# Mutating a minibinder against a DUF4440 domain protein

An aspartate followed by three glycines marked the binding site on the target, a DUF4440 domain-containing protein from Bacteroidota. Beside this loop lay a phenylalanine-rich hydrophobic patch. The binder was a helical protein of 63 residues. All structures here were computed, and each effect on binding was judged by scoring a predicted interface, with nothing measured.

Target sequence: MNKILLTLCISFTLTTTHSSAQDATKNELYKTIAHMDSVMFDAFNRQDLETLKLVFASNLEFYNDGGGLSGYEETISNFKKMFEANKTSGLRRELLPGTLEVYPVPGFGAIEVGKHKFIHTENGKEEVGLLKFIQTWRYENGKWQATRVISLGH

Starting binder: MSVFRDPSEAEQGRRFVRRQARRYGLSEDEVLSLFRDNPALFRLAVFGAGFGLGDLFLRARRR

Modelled complex:
Amino acid sequence: MNKILLTLCISFTLTTTHSSAQDATKNELYKTIAHMDSVMFDAFNRQDLETLKLVFASNLEFYNDGGGLSGYEETISNFKKMFEANKTSGLRRELLPGTLEVYPVPGFGAIEVGKHKFIHTENGKEEVGLLKFIQTWRYENGKWQATRVISLGH
Amino acid sequence: MSVFRDPSEAEQGRRFVRRQARRYGLSEDEVLSLFRDNPALFRLAVFGAGFGLGDLFLRARRR
Repeated sequence: MNKILLTLCISFTLTTTHSSAQDATKNELYKTIAHMDSVMFDAFNRQDLETLKLVFASNLEFYNDGGGLSGYEETISNFKKMFEANKTSGLRRELLPGTLEVYPVPGFGAIEVGKHKFIHTENGKEEVGLLKFIQTWRYENGKWQATRVISLGH
Repeated sequence: MSVFRDPSEAEQGRRFVRRQARRYGLSEDEVLSLFRDNPALFRLAVFGAGFGLGDLFLRARRR
């Protein structure tokens, strides 16, 4: 008489455990990619080119607005020139709270989607631009690196 | 009279101007004139095009 009740308890427990493990794994990936986003753009905001060199993958594809594609070397060169040009404008990036989405890509890493703004000062006045963006992150040899950076249309 | 000291940078700037002119139906001179009073911003637009900064700054200056 007690076998039926025991079977039901076991089935319920396994189902609950499986669902909780999937939620925890997705939550950990989200936290990881959110952290990598902060590493990249905190480095951008403080003009830390050496950190950016480590965060970008050697096979980076950086998609320019209006068309065009920059690889790793051209992208690093462009950041250097941007930082030299950004002495008085205070150009910085902020991720919009609550907009970050992270999708696993098994065997590769993750896709990051979100909205961010770029803020700069012109004539004593802050100007703000809002963009939707996509970044792909590769996990390899114990580290996360950005492999694609895409700014979406306006 | 060049915002860019390096021929490679000048070519990058030329490509940017051509692309923006096509995108917005402007002449290349019209695109250049939008940035005439702020060469540093023009350089940020050109070198930041991967983040969409070229489009953002150009649209802001058209207003």

The binder's third helix placed F51 in the hydrophobic patch, while its first, third and fourth helices all reached the target's loop aspartate, D65. Each mutant carried four mutations in the binder and was compared with the best design so far, initially the starting one.

Mutant 1. R15→K, Q20→P, A40→E and R59→I gave a large predicted loss. The complex could not be modelled reliably, so here, as in similar cases, only the old contacts offered clues. In the first helix, R15 had formed a salt bridge with the target's E74, and Q20 a hydrogen bond with its D65. Proline cannot donate that bond and may also have bent the helix.

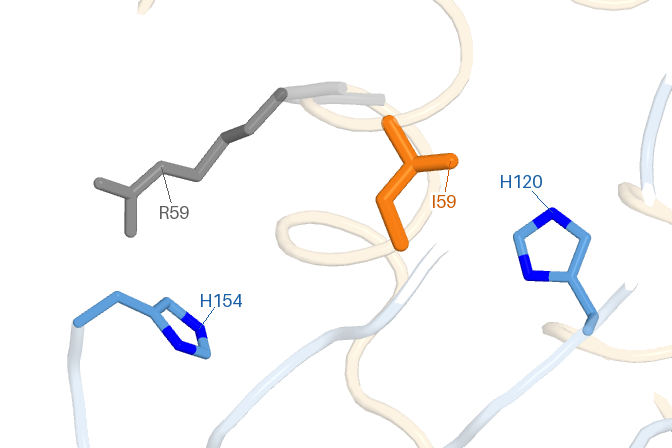
R59→I overlaid on the earlier pose near the target's H120 and H154, with the old side chain gray, the new one orange and target residues blue. The close-ups each come from a single predicted structure, whose polar contacts are dashed; the text counts only contacts that most of the models share.

Mutant 2. E9→D, F16→N, F47→Y and G52→A were computed to be strongly unfavorable, leaving the binder's position uncertain. E9 had paired with the target's K81, which a shorter aspartate might struggle to reach. F47, in the third helix, had rested against the target's N78, K81 and M82, where an added hydroxyl may have lacked room or a partner.

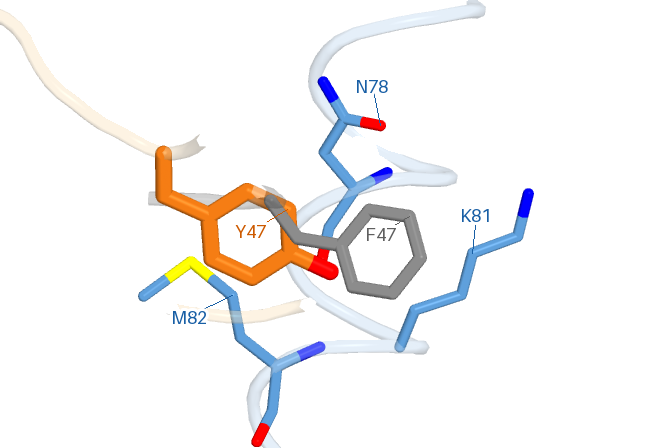
F47→Y superposed on the earlier pose, with the target's N78, K81 and M82.

Mutant 3. A large predicted loss followed E9→V, Q12→D, L44→A and G50→A, and no dependable complex emerged. Valine could not keep E9's salt bridge, and alanine offered little of the surface that L44 had laid against the target's M82, A85, N86 and L91. The backbone of G50 had hydrogen-bonded to the target's N64 and S151, an approach that even a methyl group might obstruct.

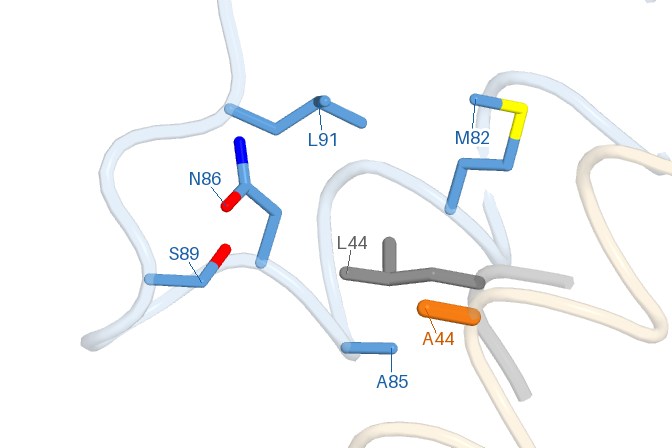
L44→A placed on the earlier pose beside the target's M82, A85, N86 and L91.

Mutant 4. With A40→S, F47→Y, G54→A and L56→Q, predicted binding fell sharply and the placement was unresolved. In the fourth helix, G54 had bonded through its backbone to the target's D65, and L56 had covered its G129 and L131. Polar glutamine probably suited that greasy surface poorly. Tyrosine at 47 had now appeared in two losses, though never alone.

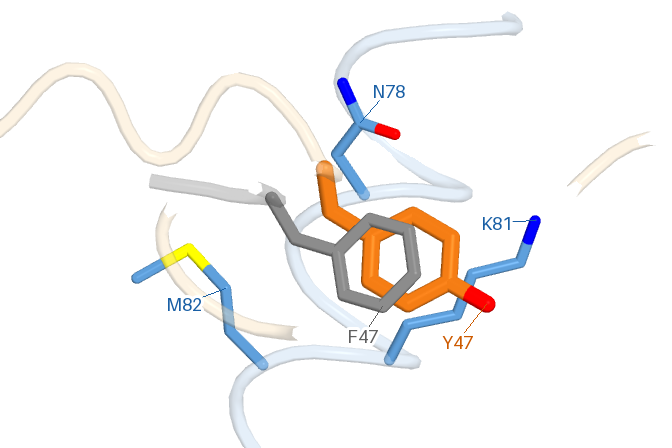
F47→Y overlaid on the earlier pose against the target's N78, K81 and M82.

Mutant 5. L32→R, L44→I, A49→S and R61→L proved highly unfavorable in the computation, which found no trustworthy arrangement. A49 had lain against the target's N64 and shared a backbone hydrogen bond with its D65, while R61 had paired with its E122. L32, in the second helix, had no stable target contact, so a charge there may have disturbed the binder's own fold. The contacts did not single out a cause.

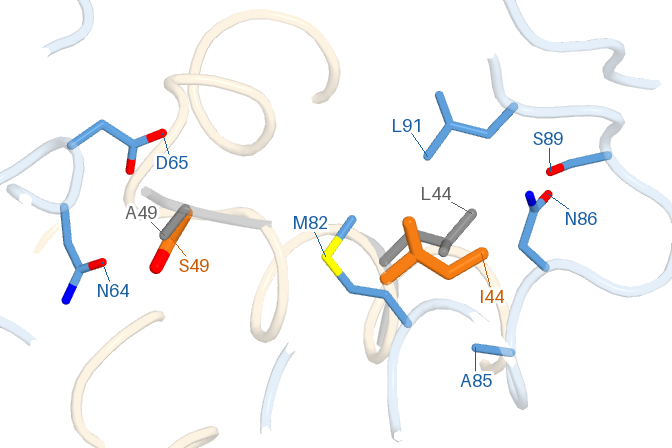
L44→I and A49→S on the earlier pose, near the target's N64, D65, M82, A85 and N86.

Mutant 6. Q12→W, G50→N, F57→Y and R61→T brought a steep predicted loss, without a credible binding mode. Q12 had hydrogen-bonded to the target's N78, and F57 had leaned on its H120. Bulky tryptophan was an unlikely substitute for glutamine, and asparagine at 50 may have crowded the backbone's approach to the target.

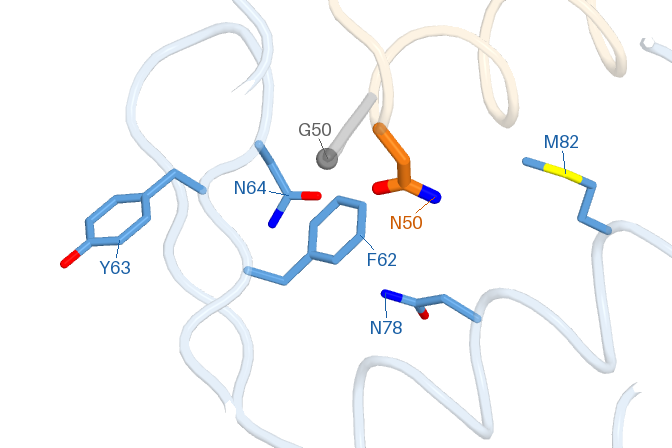
G50→N with the target's F62, Y63, N64, N78 and M82.

Mutant 7. The combination of F16→T, Q20→R, L44→Y and L53→V was computed to be very unfavorable, and its docking remained in doubt. L53 had touched the target's F118, which shorter valine might not reach. Tyrosine may have been too large for L44's place beside the target's M82 and A85.

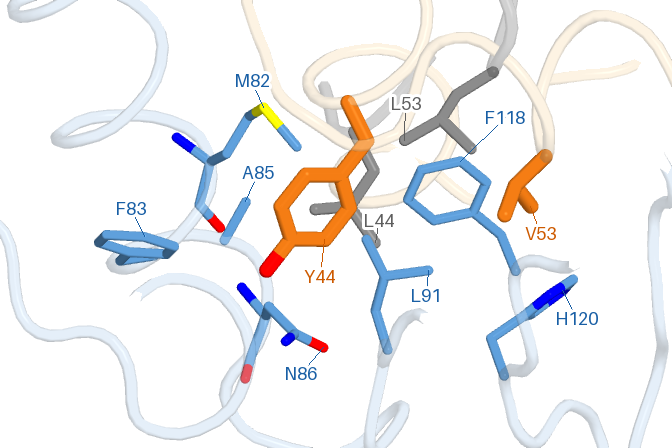
L44→Y and L53→V superposed on the earlier pose, near the target's M82, A85, L91 and F118.

Mutant 8. For N38→M, L41→R, A49→K and L56→T, the predicted loss was large and no convincing complex formed. Methionine could not reproduce N38's hydrogen bond to the target's E122. Long, positive side chains replaced L41, against the target's H120, and A49, against its N64, perhaps fitting neither spot.

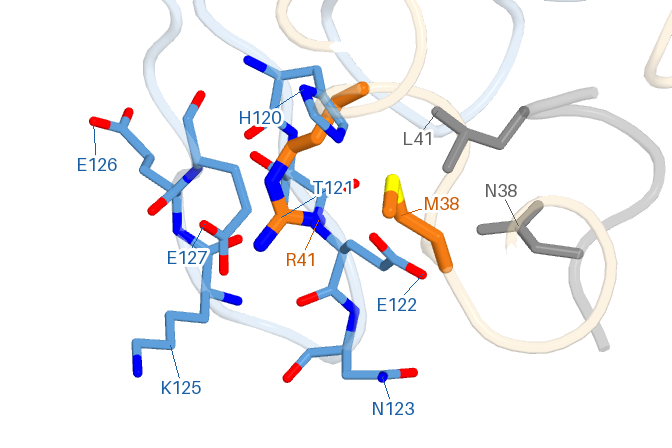
L41→R and N38→M laid onto the earlier pose beside the target's H120, E122 and E127.

Mutant 9. R23→Y, F47→T, G50→Y and D55→T led to a heavy predicted loss, with no settled position for the binder. R23 had only grazed the target's D65, G66 and H154, whereas D55 had sat against its D65. Threonine removed the ring at 47, and tyrosine added one at 50, where there was probably little space.

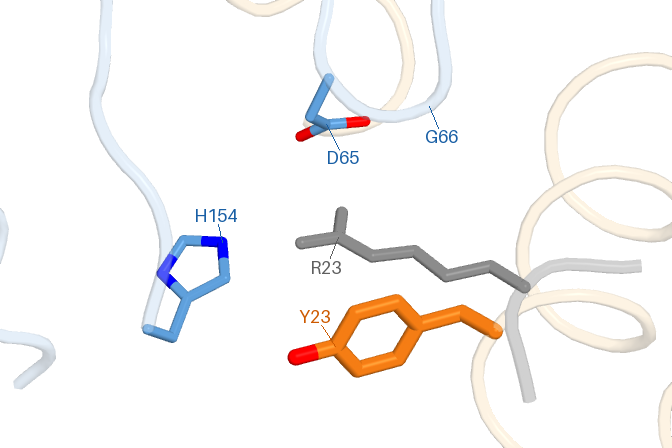
R23→Y on the earlier pose, next to the target's D65, G66 and H154.

Mutant 10. S8→E, R36→A, F51→L and A60→R produced a large predicted gain. Like the phenylalanine before it, L51 nestled among the target's F41, F44, F62, F79 and F118 and bonded through its backbone to S151, but it traded the target's V149 for M82. Flexible leucine may have fitted this pocket more easily. Where A60 had made no lasting contact, R60 formed a salt bridge with the target's E127 and a hydrogen bond to its V128 backbone.

Positions 8 and 36 stayed clear of the target, and the binder's N38 lost its hydrogen bond. Positions 51 and 60 were the plausible contributors, though neither was tested alone. All four mutations were carried forward in the new best design so far.

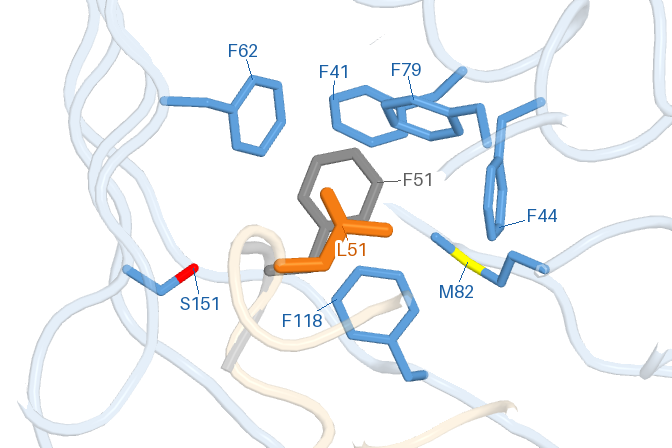
F51→L among the target's F41, F44, F62, F79, M82 and F118.

Mutant 11. G13→A, L44→I, A49→D and R61→L were computed to be favorable. D49 hydrogen-bonded to the target's N64 through both side chain and backbone, replacing alanine's packing there and its backbone bond to D65. I44 kept the target's A85 and N86 but left M82, and L61 gave up the salt bridge to its E122. A13 made no steady contact, though alanine may have stabilized the first helix.

Elsewhere, the binder's R19 shifted toward the target's G68 and R23 reached its H154, while R19 lost a hydrogen bond to the target's G67 and G50 lost one to its N64. This became the best design so far, with all four mutations kept. L44→I and R61→L had also been in mutant 5, so their effect apparently depended on the accompanying residues.

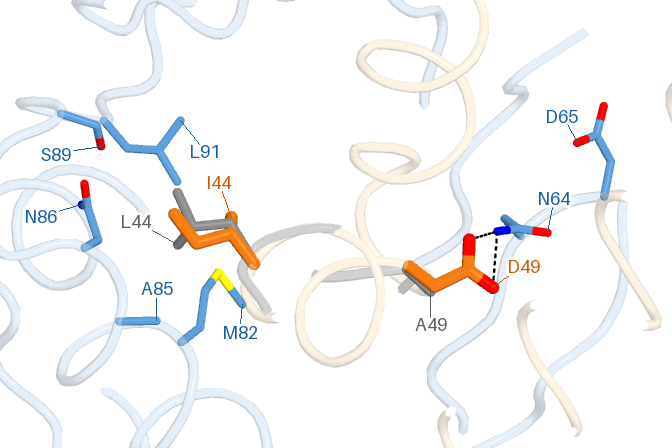
L44→I and A49→D with the target's N64, D65, M82, A85 and N86.

Mutant 12. R19→V, I44→S, D49→P and G52→E caused a large predicted loss, and the complex was no longer well defined. Proline could not preserve D49's side-chain bond to the target's N64, and serine removed hydrophobic surface beside its A85. G52, in the loop between the third and fourth helices, had skimmed the target's N64, L131 and S151, and may have needed glycine's flexibility.

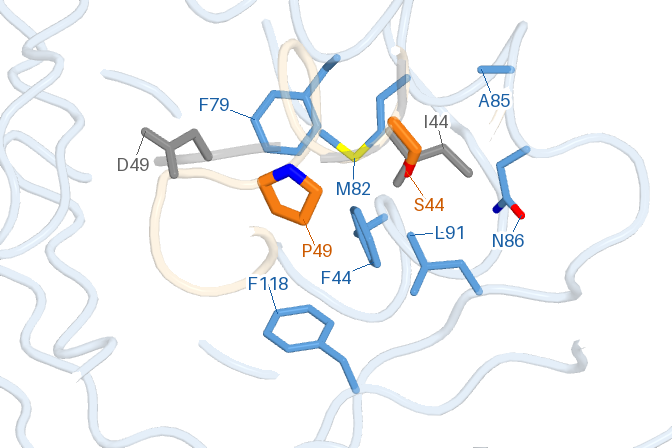
I44→S and D49→P overlaid on the earlier pose, near the target's F79, M82, A85 and N86.

Mutant 13. Together, Q12→Y, I44→A, L53→Y and F57→S were strongly unfavorable in the prediction, yielding no reliable structure. Alanine and serine shrank the side chains facing the target's A85 and H120, respectively. Tyrosine may have overfilled the space L53 had occupied against the target's L91 and F118.

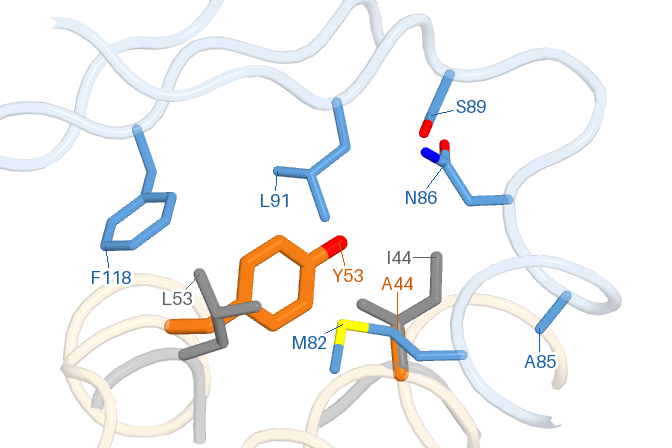
I44→A and L53→Y on the earlier pose, with the target's A85, N86, L91 and F118.

Mutant 14. L41→F, I44→V, F47→M and G52→N amounted to a large predicted loss, with the binder's placement again unclear. The three changes in the third helix kept it hydrophobic, so shape may have mattered: valine was shorter beside the target's A85, and methionine lacked F47's flat face against its K81 and M82. Losing the loop glycine could equally have been responsible.

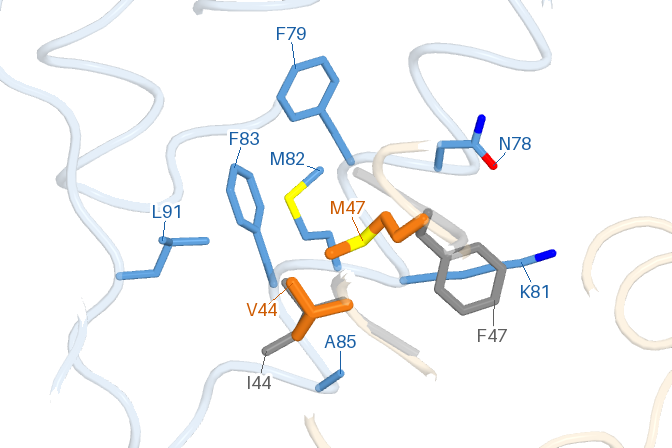
I44→V and F47→M superposed on the earlier pose, beside the target's N78, K81, M82 and A85.

Mutant 15. R5→E, R19→Y, L41→A and R60→K resulted in a predicted loss, more moderate than the others. K60 still lay against the target's E127 but lacked the salt bridge that R60 had by then formed with its E122. Y19 moved from the target's G67 and G68 to D65 and G66, and neither E5 nor A41 held a contact.

The binder's D49 exchanged its bonds to the target's N64 for one to the D65 backbone. R59 lost a hydrogen bond to the target's G153, while R23 gained one to its H154 and R43 met its A85. The new contacts apparently did not make up for those lost.

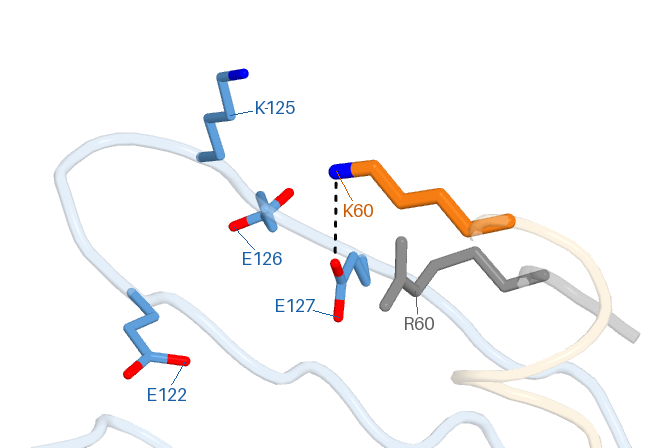
R60→K near the target's E122, K125, E126 and E127.

Mutant 16. R5→L, I44→W, D55→G and R59→L were computed to be markedly unfavorable, and no pose could be trusted. Tryptophan probably crowded the target's A85 and N86. D55 had rested on the target's G153 and R59 had hydrogen-bonded to its backbone, so both contacts were at risk. Glycine may also have loosened the fourth helix.

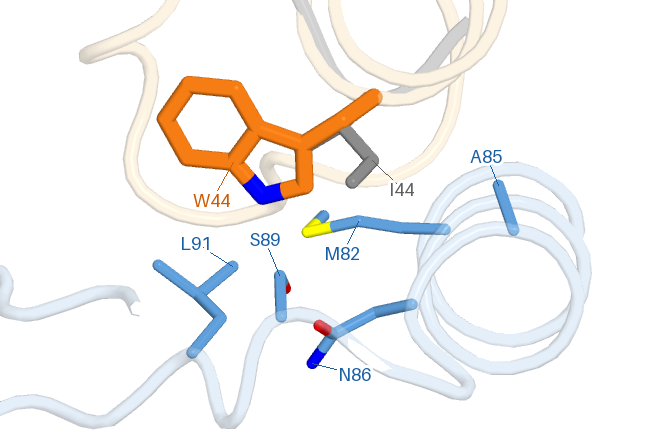
I44→W laid onto the earlier pose, with the target's M82, A85, N86 and L91.

The best design overall was mutant 11, a large predicted gain over the start, with a confidently modelled interface. It carried S8→E, G13→A, R36→A, L44→I, A49→D, F51→L, A60→R and R61→L.

Final binder: MSVFRDPEEAEQARRFVRRQARRYGLSEDEVLSLFADNPALFRIAVFGDGLGLGDLFLRRLRR

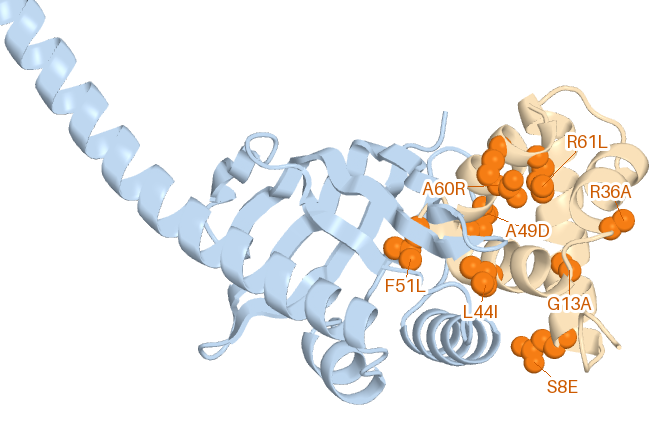
The whole final complex, with the target pale blue, the binder pale orange and side chains that differ from the start as orange spheres.

Because mutations always came in groups, the preferences at single positions remained inferences. The predictions favored a hydrophobic center: binder L51 in the target's phenylalanine pocket, F47 against its K81 and M82, and a medium aliphatic residue such as I44 beside its A85. The binder's L53, L56 and F57 extended this surface across the target's F118, L131 and H120.

Around that center, the predictions favored matched polar partners: binder D49 with the target's N64, E9 with its K81, Q12 with its N78, R23 with its D65, R59 with its G153 backbone, and R60 near its acidic E122 and E127. They argued against replacing the binder's G50 or G52, exchanging F47, putting very small or aromatic side chains at 44, making 56 polar, or introducing proline into the contacting helices.